# Refining a nanobody against a streptococcal membrane protein

The surface this nanobody covers is a mostly helical patch, mixing hydrophobic, polar and charged side chains, on an integral membrane protein from Streptococcus. The target sequence may represent just one domain.

Target: MSQIDLQKLTKKNQEFIHIATQQFLKDGKTDAEIKAVFEEVLPKILEEQAKGTTARSLYGAPTHWAHSFTVKEQYEKSIQKKMMIQNS

Starting nanobody: QVQLQESGGGLVQAGGSLRLSCAASGITIRGNRMAWYRQTPGKQRERIAIILSFGIQYYVDSVKGRFTISRDDAKNTMYLQMNSLIPEDTAVYYCNLRRDDDEDAENFWGRGTQVTVSS

Structure prediction before any mutation:
């Protein structure tokens, strides 16, 4: 059960996933990391597409949305490194 | 010992089709990212198609709609179906397996198979 079923998505939402995946690959994300993101958001995307709402409307531009996961990760790593140095 | 072996290359007329295979031994492809690259003399190796461990596929624009990447994890083999071939597709095609890991990711490469498309 390691497959994500994209056939339930509209063509516009499939394009969102494709473009987001391209950005994740550019950012050096692993397959497990990409899969985890899509498994988290896919239920919401499916729910909203039934109402006529696109993933782009929910999350904005797919490249920016996808890249934000890397920006957040880099920030969190910098905080962890800073916390290893004892400070007040 | 990890080995990737490409097959299915050769000479084909423009408009024709070829199916490339990449059989892996010494490592399972299940759980690992697979890709096809191609290289023409004097140019950098270009990644033309990727298939993720969970089945999402990506293609560069020059092959989109003509080429189809697929995997059969049970046979430990990846494929590239190449349709509507044009002379610009002439290249050595390489199979790539990327072990799904952090900064220590390993890339394994086949020896390549020549594809030649005549006009």
């Amino acid at each position: 059960m390691s497959q994500i079923d994209l056939q339930k998505l509209t063509k516009k939402n499939q394009e969102f996933i494709h473009i987001a995946t391209q950005q994740f690959l550019k950012d050096g994300k692993t397959d497990a990391e990409i899969k985890a993101v899509f498994e988290e958001v896919l239920p919401k995307i499916l729910e909203e597409q039934a109402k006529g709402t696109t993933a782009r409307s929910l999350y904005g531009a797919p490249t920016h949305w996808a890249h934000s996961f890397t920006v957040k990760e880099q920030y969190e790593k910098s905080i962890q490194k800073k916390m290893m140095i004892q400070n007040s | 010992q990890v080995q990737l072996q490409e097959s299915g290359g050769g000479l084909v007329q423009a408009g024709g089709s070829l199916r490339l295979s990449c059989a892996a031994s010494g490592i399972t492809i299940r759980g690992n990212r697979m890709a096809w690259y191609r290289q023409t003399p004097g140019k950098q190796r270009e990644r033309i198609a990727i298939i993720l461990s969970f089945g999402i596929q990506y293609y560069v624009d020059s092959v989109k709609g003509r080429f189809t990447i697929s995997r059969d994890d049970a046979k430990n083999t990846m494929y590239l179906q190449m349709n509507s071939l044009i002379p610009e597709d002439t290249a050595v095609y390489y199979c790539n397996l990327r072990r799904d890991d952090d900064e220590d990711a390993e890339n394994f490469w086949g020896r390549g198979t020549q594809v030649t498309v005549s006009s």

Both the structures and the effects on binding come from computation, not measurement. Numbering runs sequentially along each chain and follows no antibody scheme.

Replacements are always in the binder, mainly or wholly in its complementarity-determining regions (CDRs). Each design is built on and compared with the current lead, which at first is the starting nanobody.

## Design 1: p.Ser53Glu

The p.Ser53Glu form of the binder is predicted to grip the target less tightly. In CDR2, Ser53 hydrogen-bonds to target Asp31 through both backbone and side chain. Glutamate yields no reliable pose, plausibly because it brings extra length and a negative charge next to that aspartate. Serine stays.

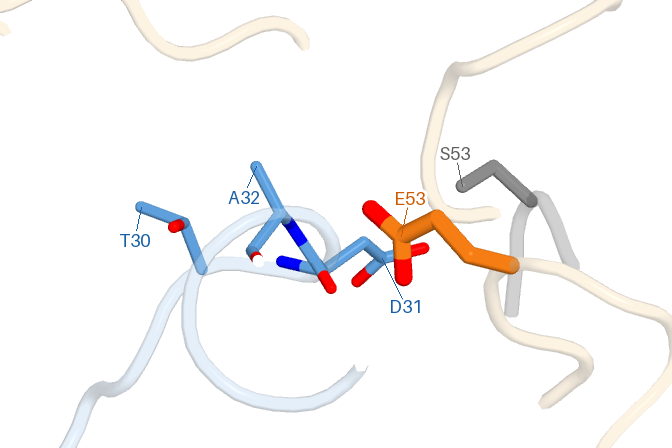
The p.Ser53Glu variant laid onto the lead's pose near target Thr30, Asp31 and Ala32, with the old side chain gray, the new one orange and target residues blue. Only one of the repeated predictions is pictured each time, with dashes for its possible hydrogen bonds; the text goes by what most predictions agree on, which may be fewer bonds.

## Design 2: p.Gly55Leu

What p.Gly55Leu does to predicted binding is reduce it. Gly55 in CDR2 only grazes target Gln3, yet with leucine the complex cannot be modelled with confidence. So faint a contact explains little; the loop may need glycine's small size or backbone freedom. The lead is unchanged.

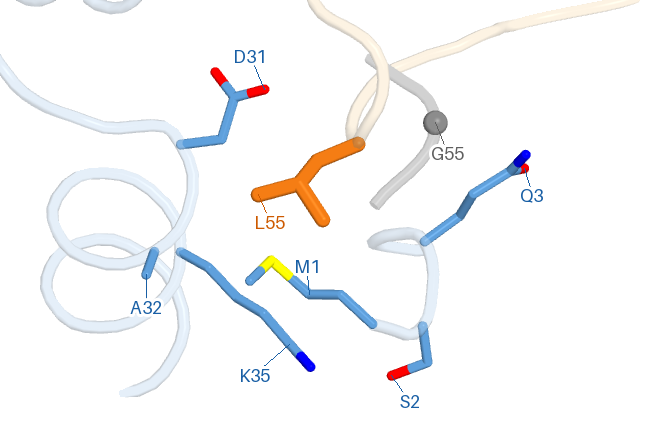
Close-up of p.Gly55Leu with target Gln3, Asp31 and Lys35.

## Design 3: p.Leu52Gly

Per the model, p.Leu52Gly probably lowers affinity for the target. Leu52 in CDR2 rests against target Asp31, and without its side chain no dependable pose emerges. Glycine likely removes useful packing and may also loosen the loop, so leucine is kept.

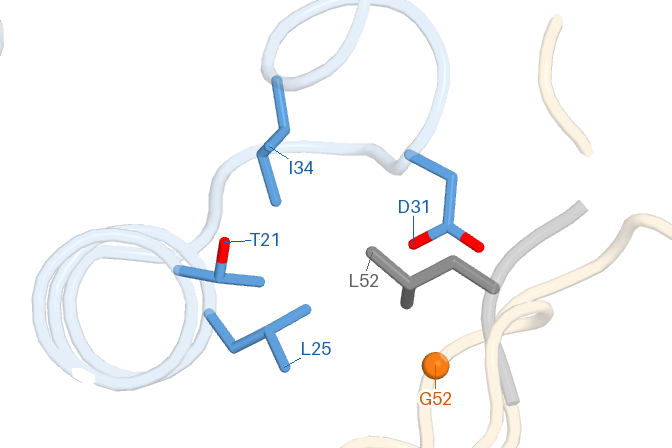
Close-up of p.Leu52Gly with target Leu25, Asp31 and Ile34.

## Design 4: p.Arg33Tyr

The p.Arg33Tyr form is expected to hold the target more weakly. Arg33 in CDR1 makes a salt bridge with target Asp31 and a hydrogen bond to the backbone of target Lys29. Neutral tyrosine cannot supply the salt bridge, which may be why its placement is uncertain. The replacement is dropped.

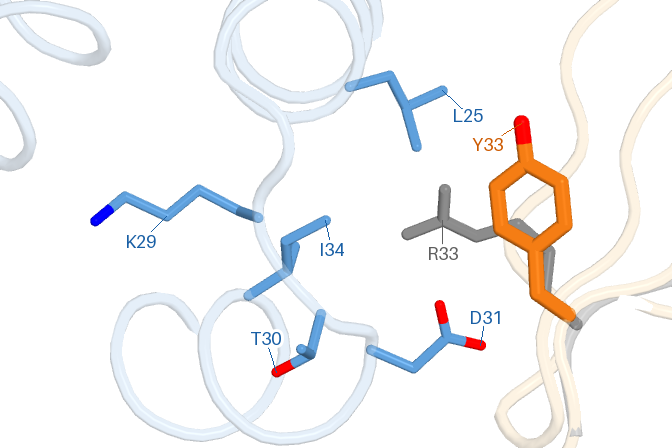
The p.Arg33Tyr variant laid onto the lead's pose near target Lys29, Thr30 and Asp31.

## Design 5: p.Phe54Asn

The computed effect of p.Phe54Asn is weaker binding. The CDR2 ring of Phe54 lies against target Ile4, Asp31, Ile34 and Lys35. Small, polar asparagine gives no trustworthy pose and is presumably a poor match for the isoleucines and the hydrocarbon stem of the lysine. Phenylalanine remains.

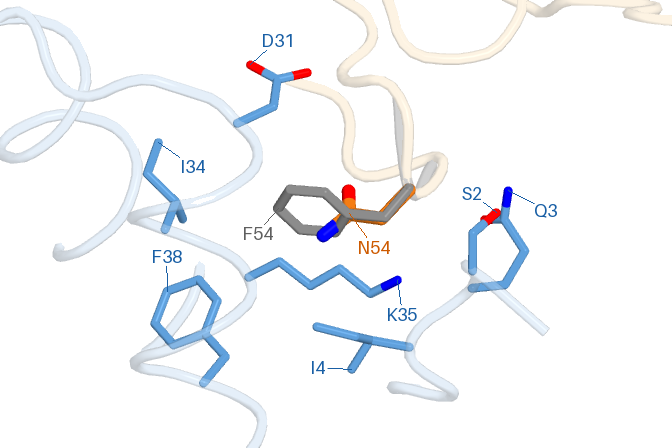
The p.Phe54Asn variant laid onto the lead's pose among target Ile4, Asp31, Ile34 and Lys35.

## Design 6: p.Ser53Lys and p.Ile56Leu

Together, p.Ser53Lys and p.Ile56Leu probably lower affinity, according to the model. In the lead's CDR2, Ser53 bonds to target Asp31, while Ile56 nestles against target Leu6, Thr21 and Phe38. The variant has no convincing pose. Lysine might be too long for serine's place despite its complementary charge, but the effects cannot be separated. Neither replacement is adopted here.

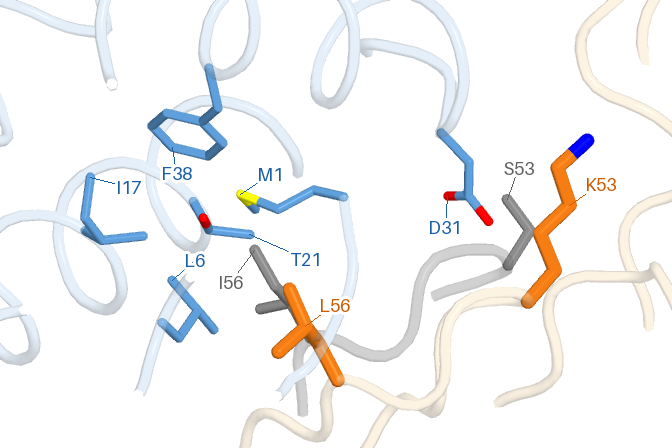
Close-up of p.Ser53Lys and p.Ile56Leu with target Leu6, Thr21, Asp31 and Phe38.

## Design 7: p.Ile56Asp

The p.Ile56Asp binder is predicted to have a looser grip. Isoleucine's contacts with target Leu6, Thr21 and Phe38 give way to an unresolved binding mode. Burying a charge in this largely hydrophobic patch is likely costly. The starting nanobody is still the current lead.

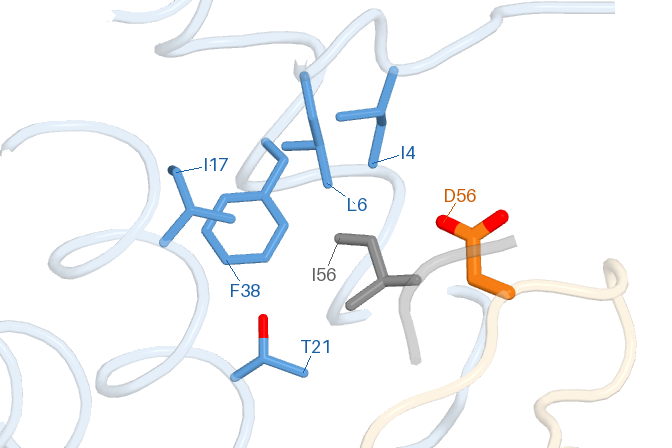
Close-up of p.Ile56Asp with target Leu6, Thr21 and Phe38.

## Design 8: p.Ile56Leu and p.Asp100Arg

What p.Ile56Leu and p.Asp100Arg do to predicted binding is improve it greatly. Leu56 touches the same target residues as isoleucine did. In CDR3, Asp100 lay against target Thr30 and Asp31 and hydrogen-bonded to the backbone of Asp31 and Ala32, at the price of bringing like charges together. Arg100 keeps only the Thr30 contact.

Elsewhere, binder Leu52 reaches target Ile34, the backbone of binder Tyr59 bonds to target His18, and framework Lys64 forms a salt bridge with target Glu15. Relieved repulsion, a better fit for leucine, or both could be responsible. The pair is carried forward as the current lead.

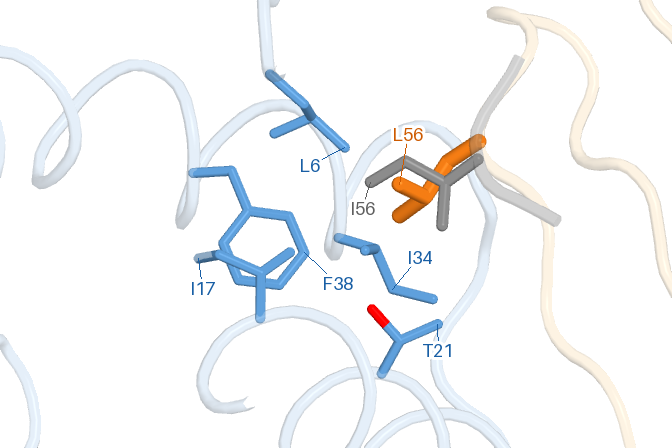
Close-up of p.Ile56Leu with target Leu6, Thr21 and Phe38.

## Design 9: p.Ser53Arg and p.Tyr59Leu

Per the model, p.Ser53Arg with p.Tyr59Leu probably weakens affinity. Arg53 retains the backbone bond and packing with target Asp31 but lacks serine's side-chain bond. Further along CDR2, Leu59 only brushes target His18, to which Tyr59 made a backbone bond.

Binder Arg33 also loses its bond to target Lys29, and binder Asp101 replaces Arg100 against target Thr30. The missing serine bond is a plausible cost, though neither replacement is isolated. The lead stands.

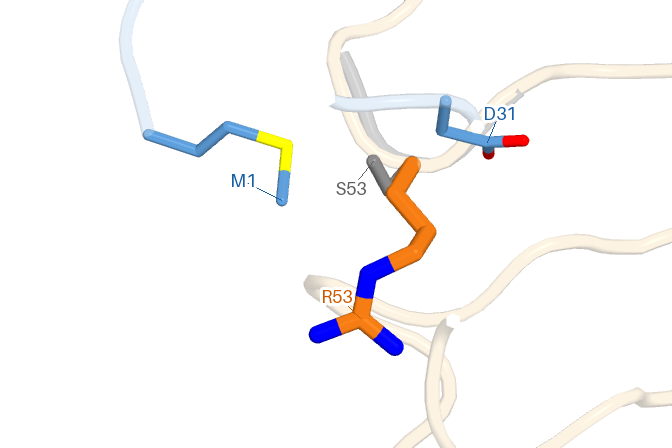
Close-up of p.Ser53Arg with target Met1 and Asp31.

## Design 10: p.Phe54Tyr and p.Tyr58Asp

The form carrying p.Phe54Tyr and p.Tyr58Asp is modelled as gripping less tightly. Tyr54 keeps target Asp31 and Lys35 but loses Ile4 and Ile34. In CDR2, Tyr58 lay across target His18, Gln22 and Leu25 and bonded to Gln22; Asp58 bonds to His18 and Gln22 and touches Thr21, but leaves Leu25.

Binder Leu56 also parts from target Leu6 and Thr21, and binder Tyr59 loses its backbone bond. The lost hydrophobic packing seems to outweigh the polar gain, and both replacements are discarded.

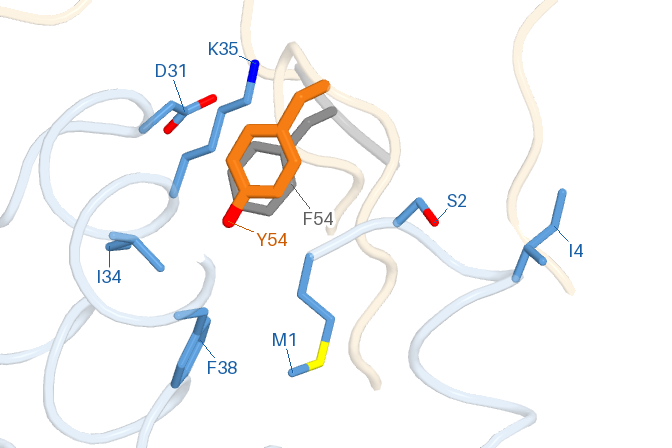
Close-up of p.Phe54Tyr with target Ile4, Asp31, Ile34 and Lys35.

## Design 11: p.Tyr59Val

The predicted effect of p.Tyr59Val is better binding, which the contacts do not readily explain. Val59 gives up the backbone bond to target His18 and scarcely meets that residue. Binder Arg33 and Tyr58 lose their hydrogen bonds to target Lys29 and Gln22, respectively.

Meanwhile, binder Asp101 in CDR3 takes over from Arg100 at target Thr30 and bonds to the backbone of target Asp31, despite the like charge. Similar shifts appear in design 9, so they alone cannot account for the gain. Val59 joins the current lead.

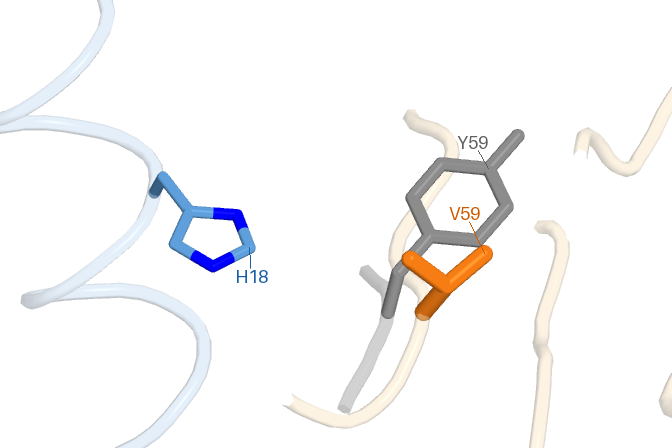
Close-up of p.Tyr59Val with target His18.

## Design 12: p.Phe54Tyr and p.Leu56Ile

The model suggests that p.Phe54Tyr with p.Leu56Ile sharply lowers affinity. In the lead, Phe54 covers target Met1, Ile4, Asp31, Ile34 and Lys35, and Leu56 meets target Leu6, Thr21 and Phe38. The variant finds no credible pose. An added hydroxyl and a shifted branch point may disturb closely fitted packing, although their shares are unknown. The lead keeps Phe54 and Leu56.

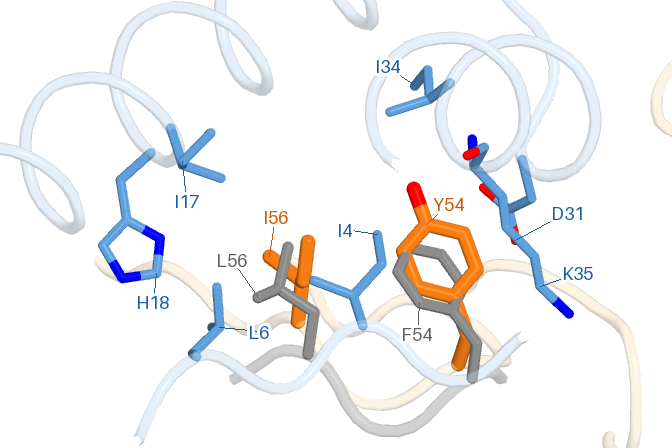
Close-up of p.Phe54Tyr and p.Leu56Ile with target Ile4, Leu6, Ile34 and Lys35.

## Design 13: p.Arg33Lys

The p.Arg33Lys form is predicted to grip the target far less tightly. Arg33 forms a salt bridge with target Asp31, whereas lysine leaves the pose in doubt despite keeping the charge. Taken with the tyrosine result, this suggests a need for arginine's reach and its flat guanidinium group, which pairs well with a carboxylate. Arginine is retained.

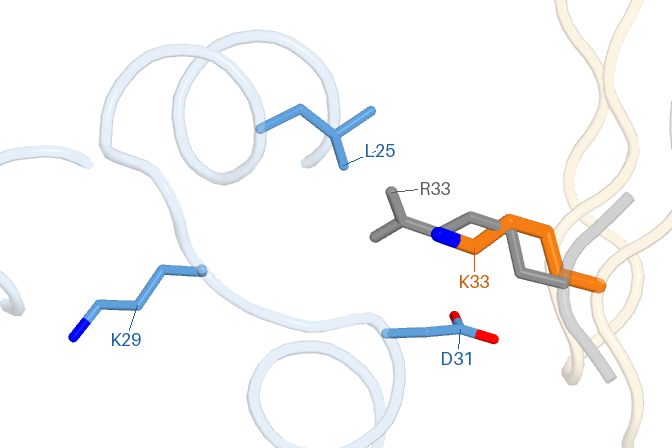
Close-up of p.Arg33Lys with target Leu25, Lys29 and Asp31.

## Design 14: p.Tyr58Arg and p.Asp101Asn

What p.Tyr58Arg and p.Asp101Asn do to computed binding is reduce it severely. In the lead, Tyr58 spans target His18, Thr21, Gln22 and Leu25, while Asp101 bonds to the backbone of target Asp31 and Ala32. No firm pose survives. Arginine may sit badly against the helix, or asparagine may accept those backbone bonds less well. Neither is kept.

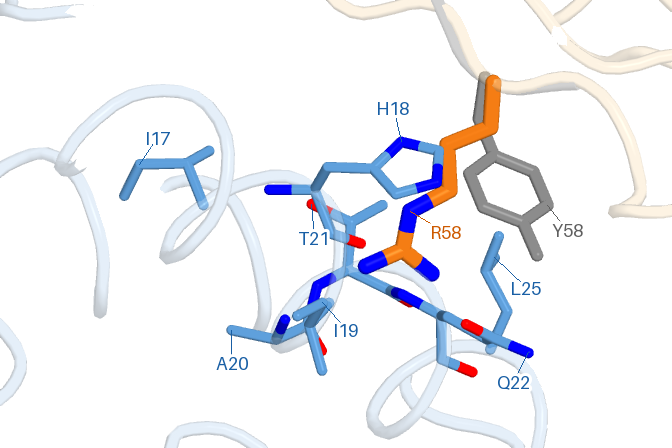
The p.Tyr58Arg replacement, with the variant laid onto the lead's pose near target His18, Thr21, Gln22 and Leu25.

## Design 15: p.Leu56His and p.Tyr58Ile

Per the model, p.Leu56His with p.Tyr58Ile probably leaves affinity about the same. His56 keeps leucine's packing against target Leu6 and Thr21 and adds a hydrogen bond to Thr21. It loses target Phe38, which binder Phe54 now touches. Ile58 holds on to target His18 and Thr21 but not Gln22 or Leu25. Gains and losses may cancel, and the lead does not change.

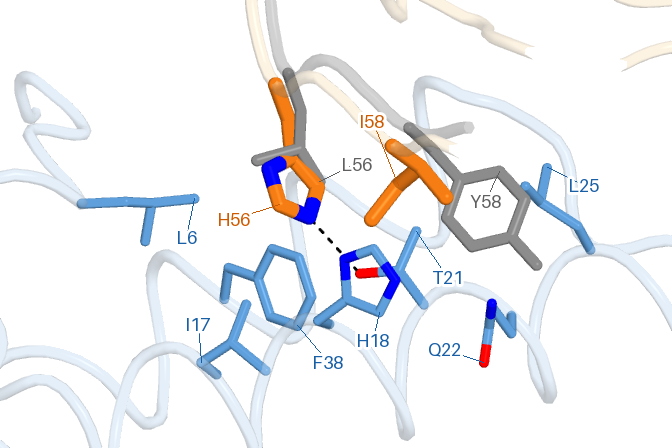
Close-up of p.Leu56His and p.Tyr58Ile with target Leu6, His18, Thr21 and Phe38.

## Design 16: p.Tyr58Asn

The p.Tyr58Asn form is expected to grip the target more tightly. In place of tyrosine's broad packing, Asn58 hydrogen-bonds to both the backbone and side chain of target His18 while still touching Thr21. Target Gln22 gains bonds from the backbone of binder Val59 and from framework Asp61. A compact, neutral amide may let this stretch of the binder settle closer to the helix. This design becomes the current lead.

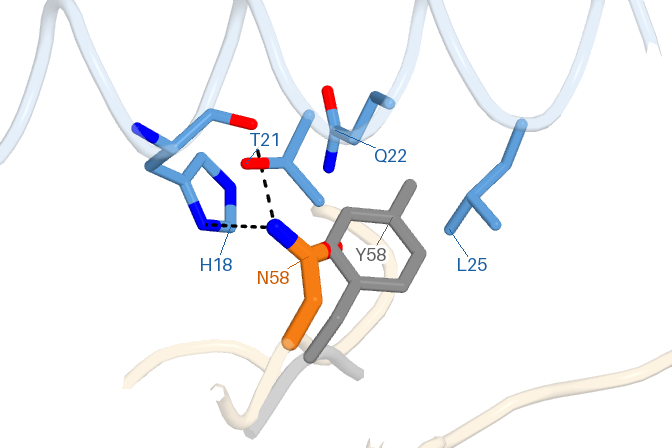
Close-up of p.Tyr58Asn with target His18, Thr21, Gln22 and Leu25.

## Design 17: p.Gln57Ile

What p.Gln57Ile does to predicted binding is essentially nothing. Although position 57 lies in CDR2 between interface residues, neither glutamine nor isoleucine makes a lasting contact with the target, which likely explains the indifference. Glutamine stays.

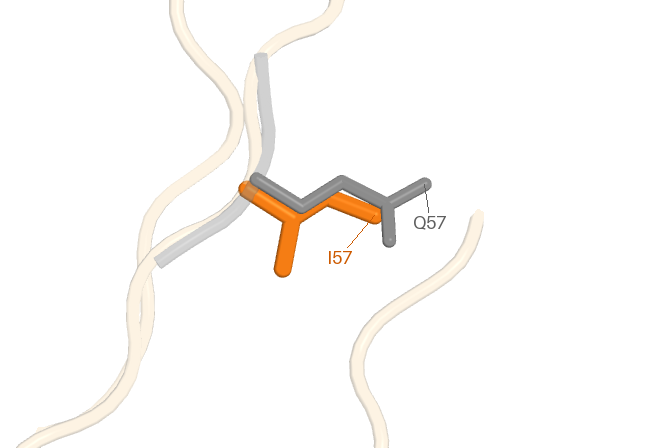
Close-up of p.Gln57Ile, with no target residue near enough to be drawn.

## The resulting nanobody

The best design overall is design 16, carrying p.Ile56Leu, p.Tyr58Asn, p.Tyr59Val and p.Asp100Arg. Its interface is confidently modelled, and it is predicted to bind far better than the starting nanobody.

Final sequence: QVQLQESGGGLVQAGGSLRLSCAASGITIRGNRMAWYRQTPGKQRERIAIILSFGLQNVVDSVKGRFTISRDDAKNTMYLQMNSLIPEDTAVYYCNLRRRDDEDAENFWGRGTQVTVSS

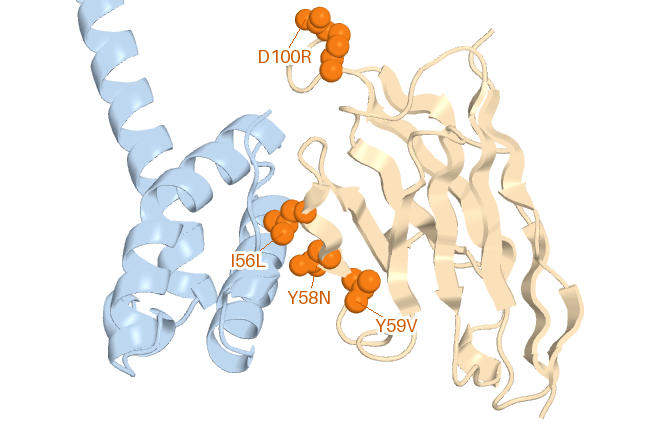
The whole final complex, with the target pale blue, the binder pale orange and the side chains that differ from the start as orange spheres.

## What this target wants from a binder

Around target Asp31, the predictions favor arginine at binder position 33, leucine at 52 and a small hydrogen-bonding serine at 53, with glycine nearby at 55. Binder Asp101 bonds to the target backbone here, so a neighboring negative charge can be tolerated. Arg100 is favored only as part of a pair with Leu56.

On the hydrophobic patch, the predictions favor phenylalanine at binder position 54, against target Ile4 and Ile34, and an uncharged packing residue at 56, against target Leu6, Thr21 and Phe38. Leucine serves there, and histidine is tolerated alongside Ile58.

Along the helix bearing target Glu15, His18 and Gln22, they favor a polar network of binder Asn58, the Val59 backbone, Asp61 and Lys64. Binder Arg47 and Ile50 cover target Leu25, although these and the other framework contacts are not tested by replacement.

The predictions argue against lysine or tyrosine at binder position 33, glycine at 52, long charged side chains at 53, polar substitutes at 54, leucine at 55 and aspartate at 56. Charged residues at 58 also fare poorly, but that evidence, like the evidence against Lys53, Arg53 and Tyr54, comes only from paired replacements.